Substitutions in a minibinder against an Hsp20/alpha crystallin family protein

The target was an Hsp20/alpha crystallin family protein.

Target sequence: MQEVKEKNRYITSPEVCSWADDESEIYKIEIQLPGVEKEEIKLKMHEDSFFVKGETTDTVYIGSFAICCPVKPEETKATYKQGLLKIEVPFKESEYKTVDVKIE

Starting binder sequence: GNNAAFNNIRPFLYMLIHFVKEGEESEEELERIIEFFFRQVSIKVQERFIEEFEKEIEKQPEKIKEELYKLLELQKRILEKLKNQ

A model of the two together, with the target as the first chain:
Amino acid sequence: MQEVKEKNRYITSPEVCSWADDESEIYKIEIQLPGVEKEEIKLKMHEDSFFVKGETTDTVYIGSFAICCPVKPEETKATYKQGLLKIEVPFKESEYKTVDVKIE
Amino acid sequence: GNNAAFNNIRPFLYMLIHFVKEGEESEEELERIIEFFFRQVSIKVQERFIEEFEKEIEKQPEKIKEELYKLLELQKRILEKLKNQ
Repeated sequence: MQEVKEKNRYITSPEVCSWADDESEIYKIEIQLPGVEKEEIKLKMHEDSFFVKGETTDTVYIGSFAICCPVKPEETKATYKQGLLKIEVPFKESEYKTVDVKIE
Repeated sequence: GNNAAFNNIRPFLYMLIHFVKEGEESEEELERIIEFFFRQVSIKVQERFIEEFEKEIEKQPEKIKEELYKLLELQKRILEKLKNQ
């Protein structure tokens, strides 16, 4: 069944909360998309960022966000229930290098 | 601290190109979405977005370049509008 979408829909940002779970090395993201059906959600994950769009007949939720540390986007798990999109994505392992810096 | 809706431009840039490729959004709604994004970021970020968008157009199939260039001109008009506020 095809829903009729309004021409001048209200455009806004969703509320987003994100944090790192230190114990599991998982980056967690929660996005509030009230009234949006699961099939109307578009989520794209990148190593350093993500894009989300969710729409209803009268509203478009849209946002483009940085991720603090590189993640493995191909291992993303996302679930949606009652207007809340929950995302879990593992961090990439990092290698870092330590050097002494001469002060001149 | 609060919800910065657009603190990385790259995902939105790629999704605009996707919207054109799939024909998912009307031109009028794309204009409103782009203005919403630009109002969330500084003029310098808007200028950088336009520059990066133009570079990405050149990588796209010829079939959609005309529509993408129309969208680029729209971005430039929005930029000028916002500079005058």

All structures here were predicted, and every binding outcome was computed from those modelled interfaces rather than measured.

The first trial made the substitution Tyr14Arg in the binder's first helix, where the tyrosine had no consistent contact with the target. In our computational screen, Tyr14Arg was predicted to strengthen binding. The arginine formed a salt bridge with target Asp48 and a hydrogen bond with Ser49, so a long, positive side chain probably suited this acidic, polar spot. The pose also shifted, which may have contributed. Binder Pro11 settled against target Ser64, Phe65 and Ala66, while binder Ala5 lost its backbone hydrogen bond to Ser64 and Phe6 left Ile62 and Gly63. This variant became the template, the design on which further substitutions were made.

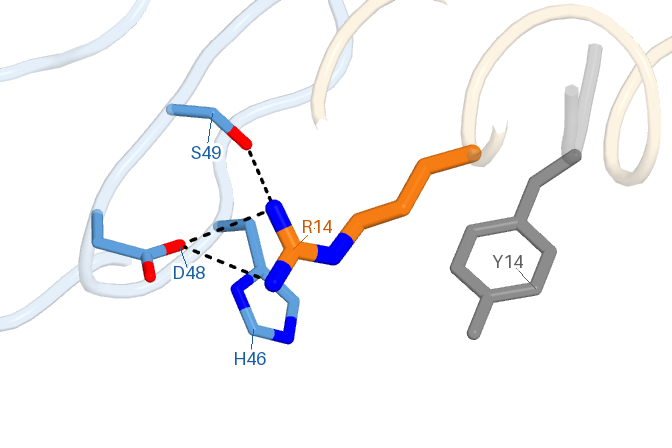
Tyr14Arg near target His46, Asp48 and Ser49, with the old side chain in gray, the new one in orange and target residues in blue. Here and below, any dashes link polar atoms that lie close in one sampled model; the text counts only contacts that most of the models share.

Gly1His changed the binder's N-terminal residue, which had no lasting hold on the target. The predicted interaction between the target and this variant was essentially unaffected. The histidine only grazed target Val16 and Cys17, probably too lightly to matter at the end of a loop. The template was kept.

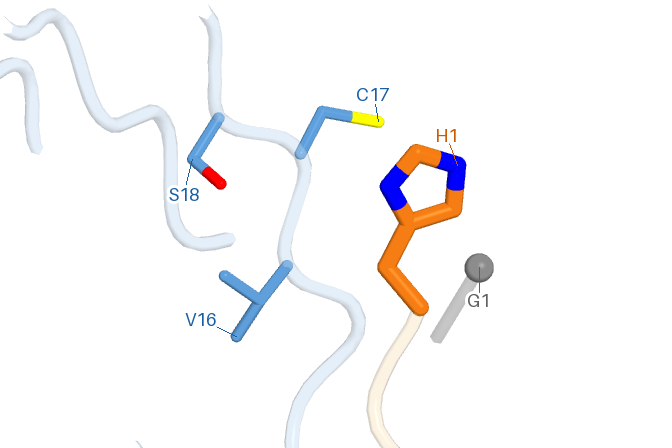
Gly1His near target Val16, Cys17 and Ser18.

Phe12Glu replaced a first-helix residue whose backbone was hydrogen-bonded to target Ser64. After Phe12Glu, the predicted affinity for the target was far lower, and the binder could no longer be placed on it with confidence, leaving no new contacts to interpret. Glutamate can make the same backbone bond, so the side chain was the likelier cause. The phenylalanine had lain against target Phe51 in the starting design, and a charge may have been costly near that hydrophobic surface or within the binder's own fold. The substitution was dropped.

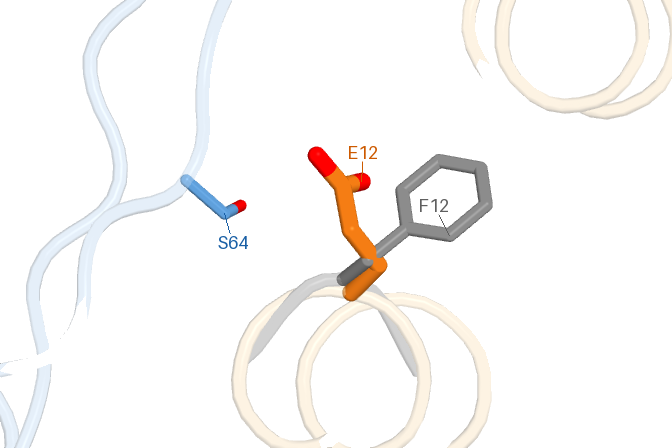
Phe12Glu near target Ser64.

His18Tyr + Leu68Ala combined substitutions in the binder's first and fourth helices. His18 had rested against target Lys44 and Phe51, whereas Leu68 had no regular target contact. The pair was predicted to strengthen binding. Tyr18 kept the histidine's partners and also reached Lys42, while Ala68 stayed out of the interface. Binder Glu22 gained a salt bridge with target Lys44, Phe37 met Ile62, and the backbone hydrogen bond to Ser64 passed from Phe12 to Pro11, although Glu24 and Glu25 lost their bridges to Lys42. The larger ring plausibly covered Phe51 and the lysines' hydrocarbon stems better, but neither substitution was tested alone, so the credit could not be divided. Both entered the template.

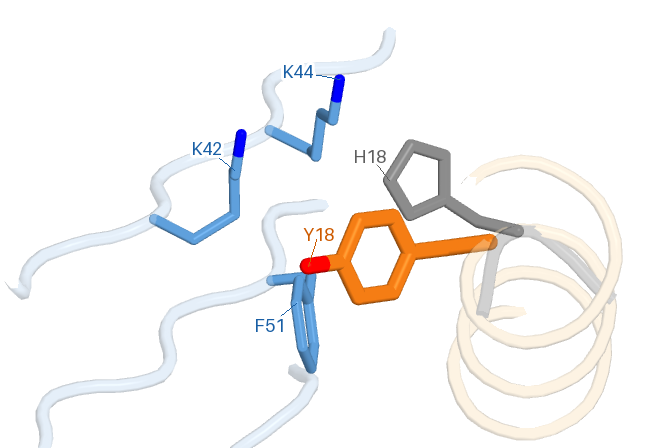
His18Tyr near target Lys42, Lys44 and Phe51.

Glu22Lys reversed the charge of the first-helix residue that was paired with target Lys44. The modelled interaction with the target suffered. Lys22 found no stable partner, binder Met15 lost touch with target Ser64, and Tyr18 left Lys42. Binder Glu24 and Glu25 regained their salt bridges to Lys42, but this evidently did not compensate. A positive side chain was probably a poor match for the target's neighbouring lysines, and Glu22 was retained.

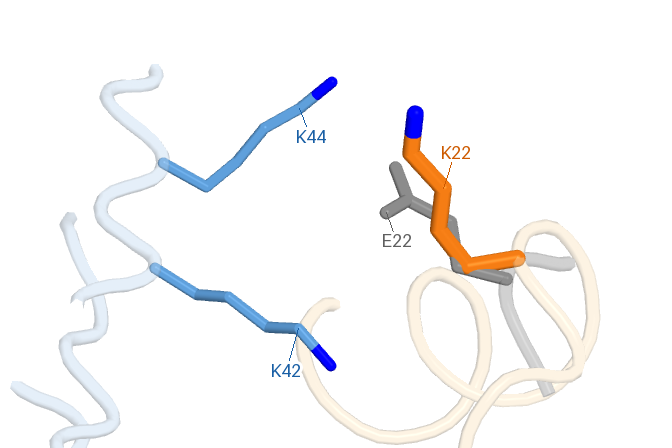
Glu22Lys near target Lys42 and Lys44.

Arg14Asn put a short, neutral residue in place of the arginine, which lay against target His46, paired with Asp48 and hydrogen-bonded to Ser49. After the substitution, the computed affinity was about the same. Asparagine kept the His46 contact and the Ser49 bond but gave up the salt bridge, and binder Tyr18 slipped off target Lys42. This suggested that the bridge was dispensable on this template, provided a compact polar group still fitted the site. The template kept its arginine.

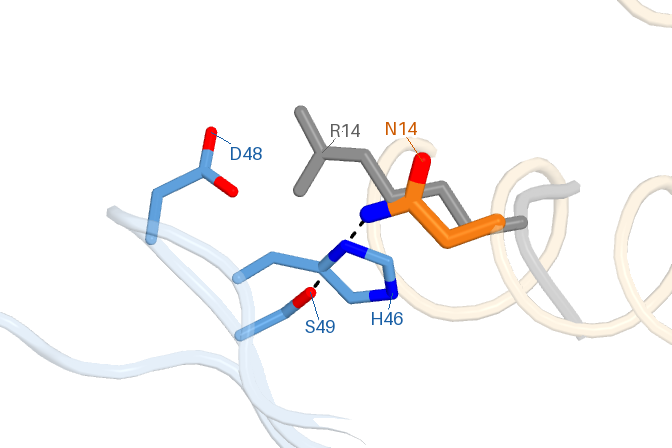
Arg14Asn near target His46, Asp48 and Ser49.

Met15Thr + Phe37Ile altered hydrophobic residues in the binder's first and second helices. Met15 had spanned target Phe51, Ile62 and Ser64, and Phe37 had also leaned on Ile62. In our computational screen, the combination was predicted to weaken binding greatly. Thr15 still touched Phe51 and hydrogen-bonded to Ser64, but neither new residue held on to Ile62. Binder Tyr18 moved from target Lys42 and Lys44 to Lys53, Glu29 lost its bridge to Lys53, and Phe6 gained contacts with Gly63 and Ser64. The shorter, beta-branched side chains probably left the hydrophobic patch poorly covered, though their separate shares were unknown. Neither was carried forward.

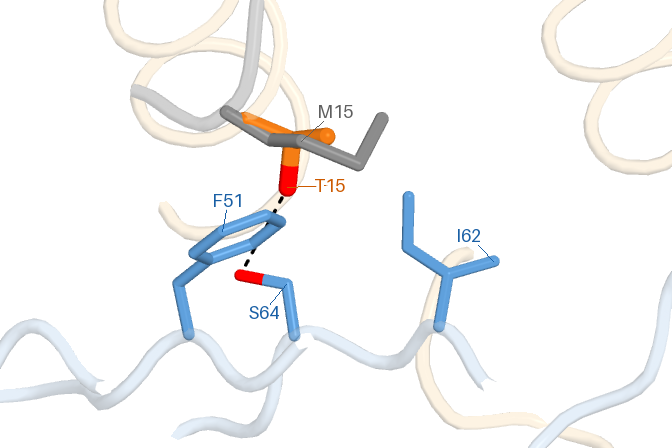
Met15Thr near target Phe51, Ile62 and Ser64.

Glu29Gln removed a charge from the binder's second helix. The glutamate had formed salt bridges with target Arg9 and Lys53, while also sitting close to the like-charged Glu55. The predicted interaction suffered with this variant. Glutamine merely brushed target Val60, and binder Glu22 lost its bridge to Lys44. New contacts appeared between binder Phe6, Asn8 and Phe19 and target Ser64, Ala66 and Lys53, respectively. Attraction to the basic residues apparently mattered more than any repulsion from Glu55, and Glu29 stayed.

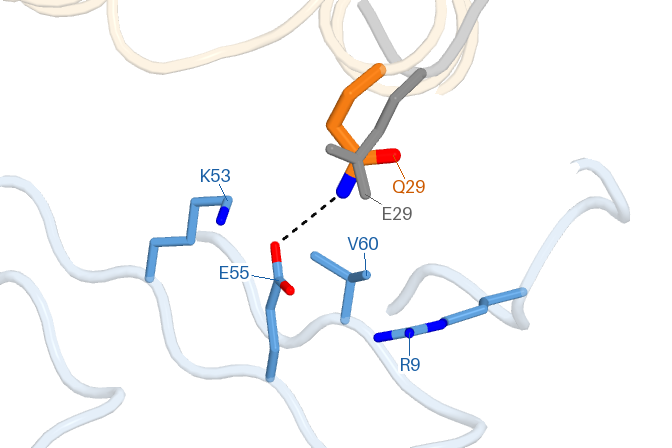
Glu29Gln near target Arg9, Lys53, Glu55 and Val60.

Glu22Asp shortened the binder's salt-bridge partner for target Lys44 by a methylene group while preserving its charge. After Glu22Asp, the predicted affinity was higher. The aspartate paired with both Lys42 and Lys44, and binder Glu24 and Glu25 also bridged to Lys42, although Tyr18 lost its contact there. The shorter side chain seemed to hold its carboxylate where both lysines could share it. Because Glu24 and Glu25 had made the same bridges in the less favorable Lys22 variant, the aspartate's own pairing was the more persuasive explanation. Asp22 joined the template.

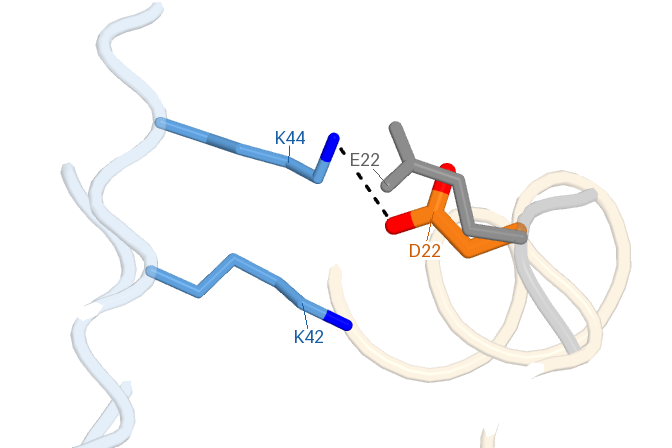
Glu22Asp near target Lys42 and Lys44.

Ala4Pro + Asp22Glu changed a residue in the binder's N-terminal loop that only skimmed target Phe65, along with the aspartate shared by target Lys42 and Lys44. Together they were predicted to weaken binding. Pro4 remained as marginal a contact as the alanine, while Glu22 paired only with Lys44. Binder Tyr18 gained a hydrogen bond to Lys42, but Glu24 lost its bridge there and Phe19 left target Ile62. The earlier direct comparison of glutamate with aspartate pointed to position 22 as the likely cause, without clearing the proline. The template was unchanged.

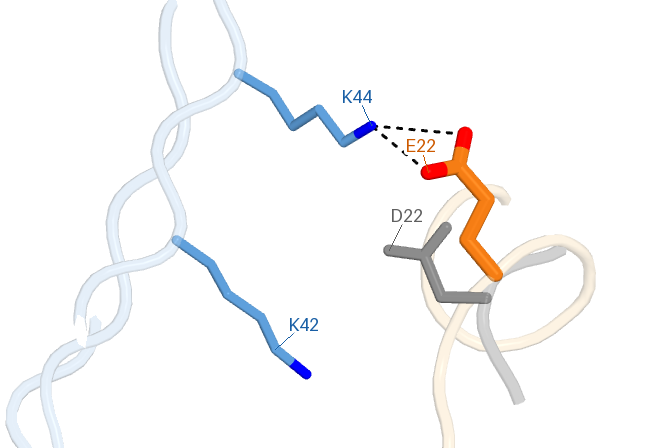
Asp22Glu near target Lys42 and Lys44.

Tyr18Phe + Asp22Glu removed the hydroxyl from the binder ring lying against target Lys44 and Phe51, and again lengthened the acid that bridged Lys42 and Lys44. The modelled interaction suffered badly. Phe18 kept the ring's contacts and added Lys42, but Glu22 now had no persistent partner. Binder Met15 lost its contact with target Ser64, while Phe6 gained one. The fall was larger than in the preceding trial, hinting that the hydroxyl helped organize the region around the lysines, although Tyr18Phe was never tested alone. Both substitutions were set aside.

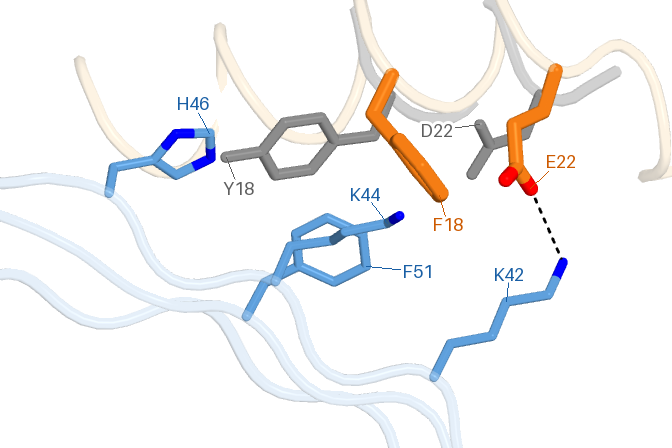
Tyr18Phe + Asp22Glu near target Lys42, Lys44, His46 and Phe51.

Arg14His placed a small ring at the binder position that engaged target His46, Asp48 and Ser49. After this substitution, the computed affinity was lower. Histidine kept the His46 contact and the Ser49 hydrogen bond but made no bridge to Asp48. Asparagine had done the same on an earlier template without a clear penalty, so the missing bridge was an incomplete explanation. Here binder Asp22 also lost target Lys42, which instead hydrogen-bonded to Tyr18, suggesting that the ring subtly changed how the helix sat. Arg14 remained.

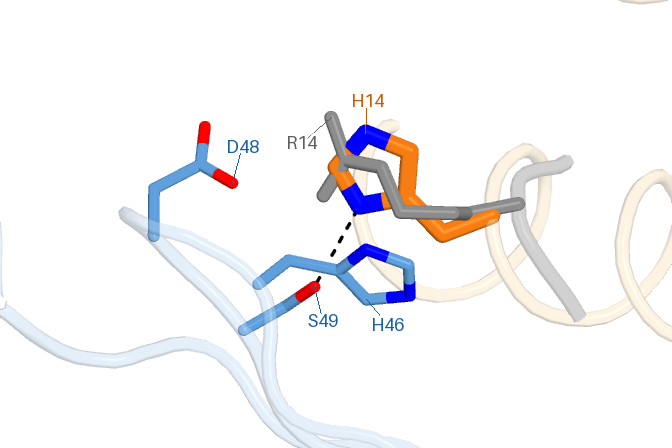
Arg14His near target His46, Asp48 and Ser49.

Gly1Ser returned to the binder's N-terminus, where glycine still had no regular contact with the target. In our computational screen, it was predicted to leave binding essentially unchanged. Serine made no lasting contact either, reinforcing the impression that this position lay outside the working interface. The template kept Gly1.

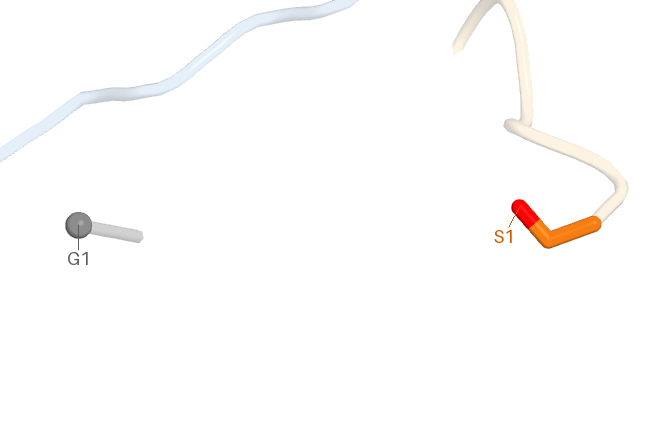
Gly1Ser, with the old binder superimposed on the new pose and no target residue close enough to be drawn.

Arg14Tyr restored the binder's starting residue in place of the arginine's contacts with target His46, Asp48 and Ser49. The predicted interaction between the target and this variant suffered. Tyrosine lay against His46 but bonded to neither Asp48 nor Ser49. Binder Asp22 and Glu24 lost their bridges to target Lys42, Tyr18 hydrogen-bonded to that lysine, and Phe19 left Ile62. As with histidine, a rigid ring seemed to suit this polar site poorly and to disturb contacts farther along the helix. The reversion was not kept.

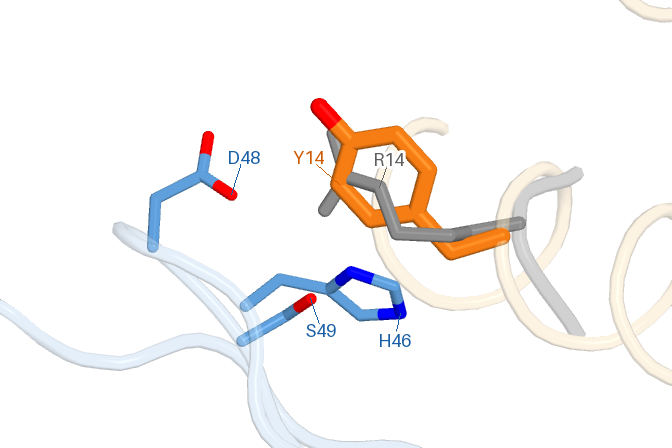
Arg14Tyr near target His46, Asp48 and Ser49.

Pro11Tyr enlarged a residue near the start of the binder's first helix. The proline had nestled among target Ser49, Ser64, Phe65 and Ala66, with its backbone hydrogen-bonded to Ser64. After Pro11Tyr, the predicted affinity was much lower. Tyrosine kept the backbone bond and the contacts with Ser49 and Ala66, and added a hydrogen bond to the backbone of Asp48. It no longer fitted snugly against Ser64 and Phe65, however, and binder Phe36 came away from target Ile62. The site probably favored proline's compact shape, and its rigidity may have helped too. Pro11 was retained.

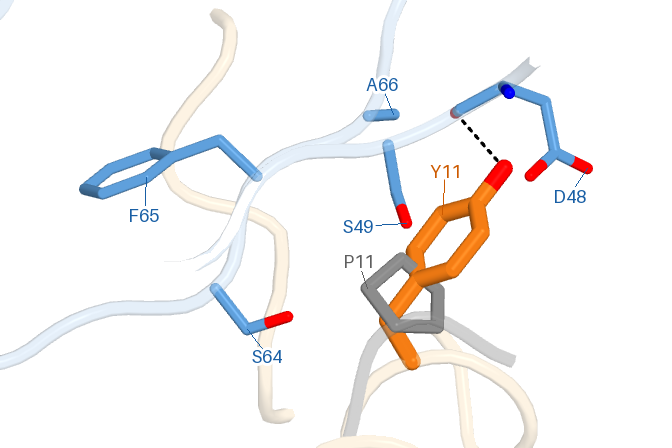
Pro11Tyr near target Asp48, Ser49, Ser64, Phe65 and Ala66.

Phe19Ile + Arg32Asn shortened side chains in the binder's first and second helices. Phe19 had covered target Phe51 and Ile62, and Arg32 had lain along target Asn8 and Ile11. The pair was predicted to weaken binding sharply. Ile19 had no dependable target contact, and Asn32 only just reached Ile11. Each replacement appeared to lack the reach of the original, but the trial could not show which loss mattered more. Neither was adopted.

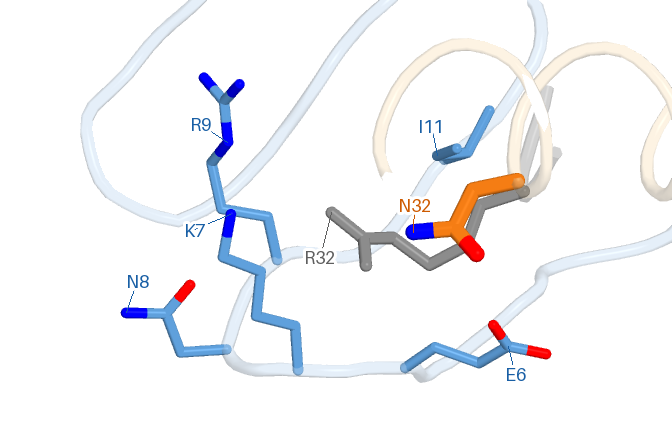
Arg32Asn near target Glu6, Lys7, Asn8, Arg9 and Ile11.

Phe37Leu exchanged the second-helix ring that leaned on target Ile62 for a smaller aliphatic side chain. The modelled interaction suffered severely. Leucine made no sustained contact with the target. Binder Phe19 also lost target Phe51, and the salt bridges from Glu25 to Lys42 and from Glu29 to Lys53 disappeared, while binder Asn8 picked up Ala66 and Glu25 rested against Lys53. Hydrophobicity alone was apparently insufficient, and the ring may have braced neighbouring binder residues as well as reaching Ile62. This also suggested that Phe37Ile had contributed to the earlier loss alongside Met15Thr. Phe37 stayed.

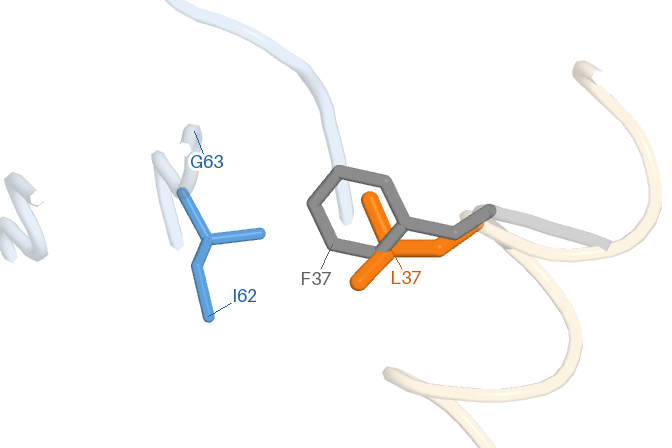
Phe37Leu near target Ile62 and Gly63.

The best design overall was the template carrying Tyr14Arg + His18Tyr + Glu22Asp + Leu68Ala. It was predicted to bind far better than the starting design, with a confidently modelled interface.

Final binder sequence: GNNAAFNNIRPFLRMLIYFVKDGEESEEELERIIEFFFRQVSIKVQERFIEEFEKEIEKQPEKIKEEAYKLLELQKRILEKLKNQ

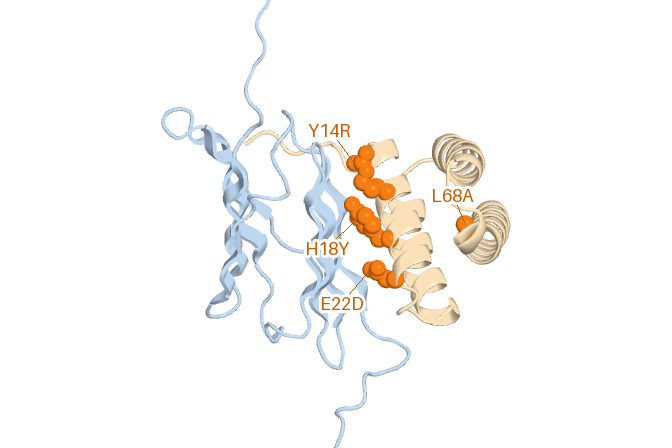
The whole final complex, with the target in pale blue, the binder in pale orange and the side chains that differ from the start as orange spheres.

The predictions favored a binder that covered the target's hydrophobic strand surface around Phe51 and Ile62 with large nonpolar side chains. Binder Met15, Tyr18, Phe19, Ile33, Phe36 and Phe37 did this, with Phe36 and Arg32 extending the contact to target Ile11. The evidence for a ring was clearest at position 37, since positions 15, 18, 19 and 32 were changed only in pairs and positions 33 and 36 were untested. A compact proline was preferred to tyrosine at position 11, against target Ser64 to Ala66.

Around that core, the predictions favored matching the target's charges. Position 22 did best with a short acid between target Lys42 and Lys44, supported by binder Glu24 and Glu25, and position 29 with an acid facing Arg9 and Lys53. At position 14, arginine joined binder Arg10 in pairing with target Asp48, although asparagine did about as well on an earlier template. The changes to avoid, on these predictions, were shrinking the hydrophobic side chains, putting a ring at position 14 or tyrosine at 11, introducing an acid at 12, lengthening the acid or reversing the charge at 22, and neutralizing 29. The substitutions at position 1 made little predicted difference.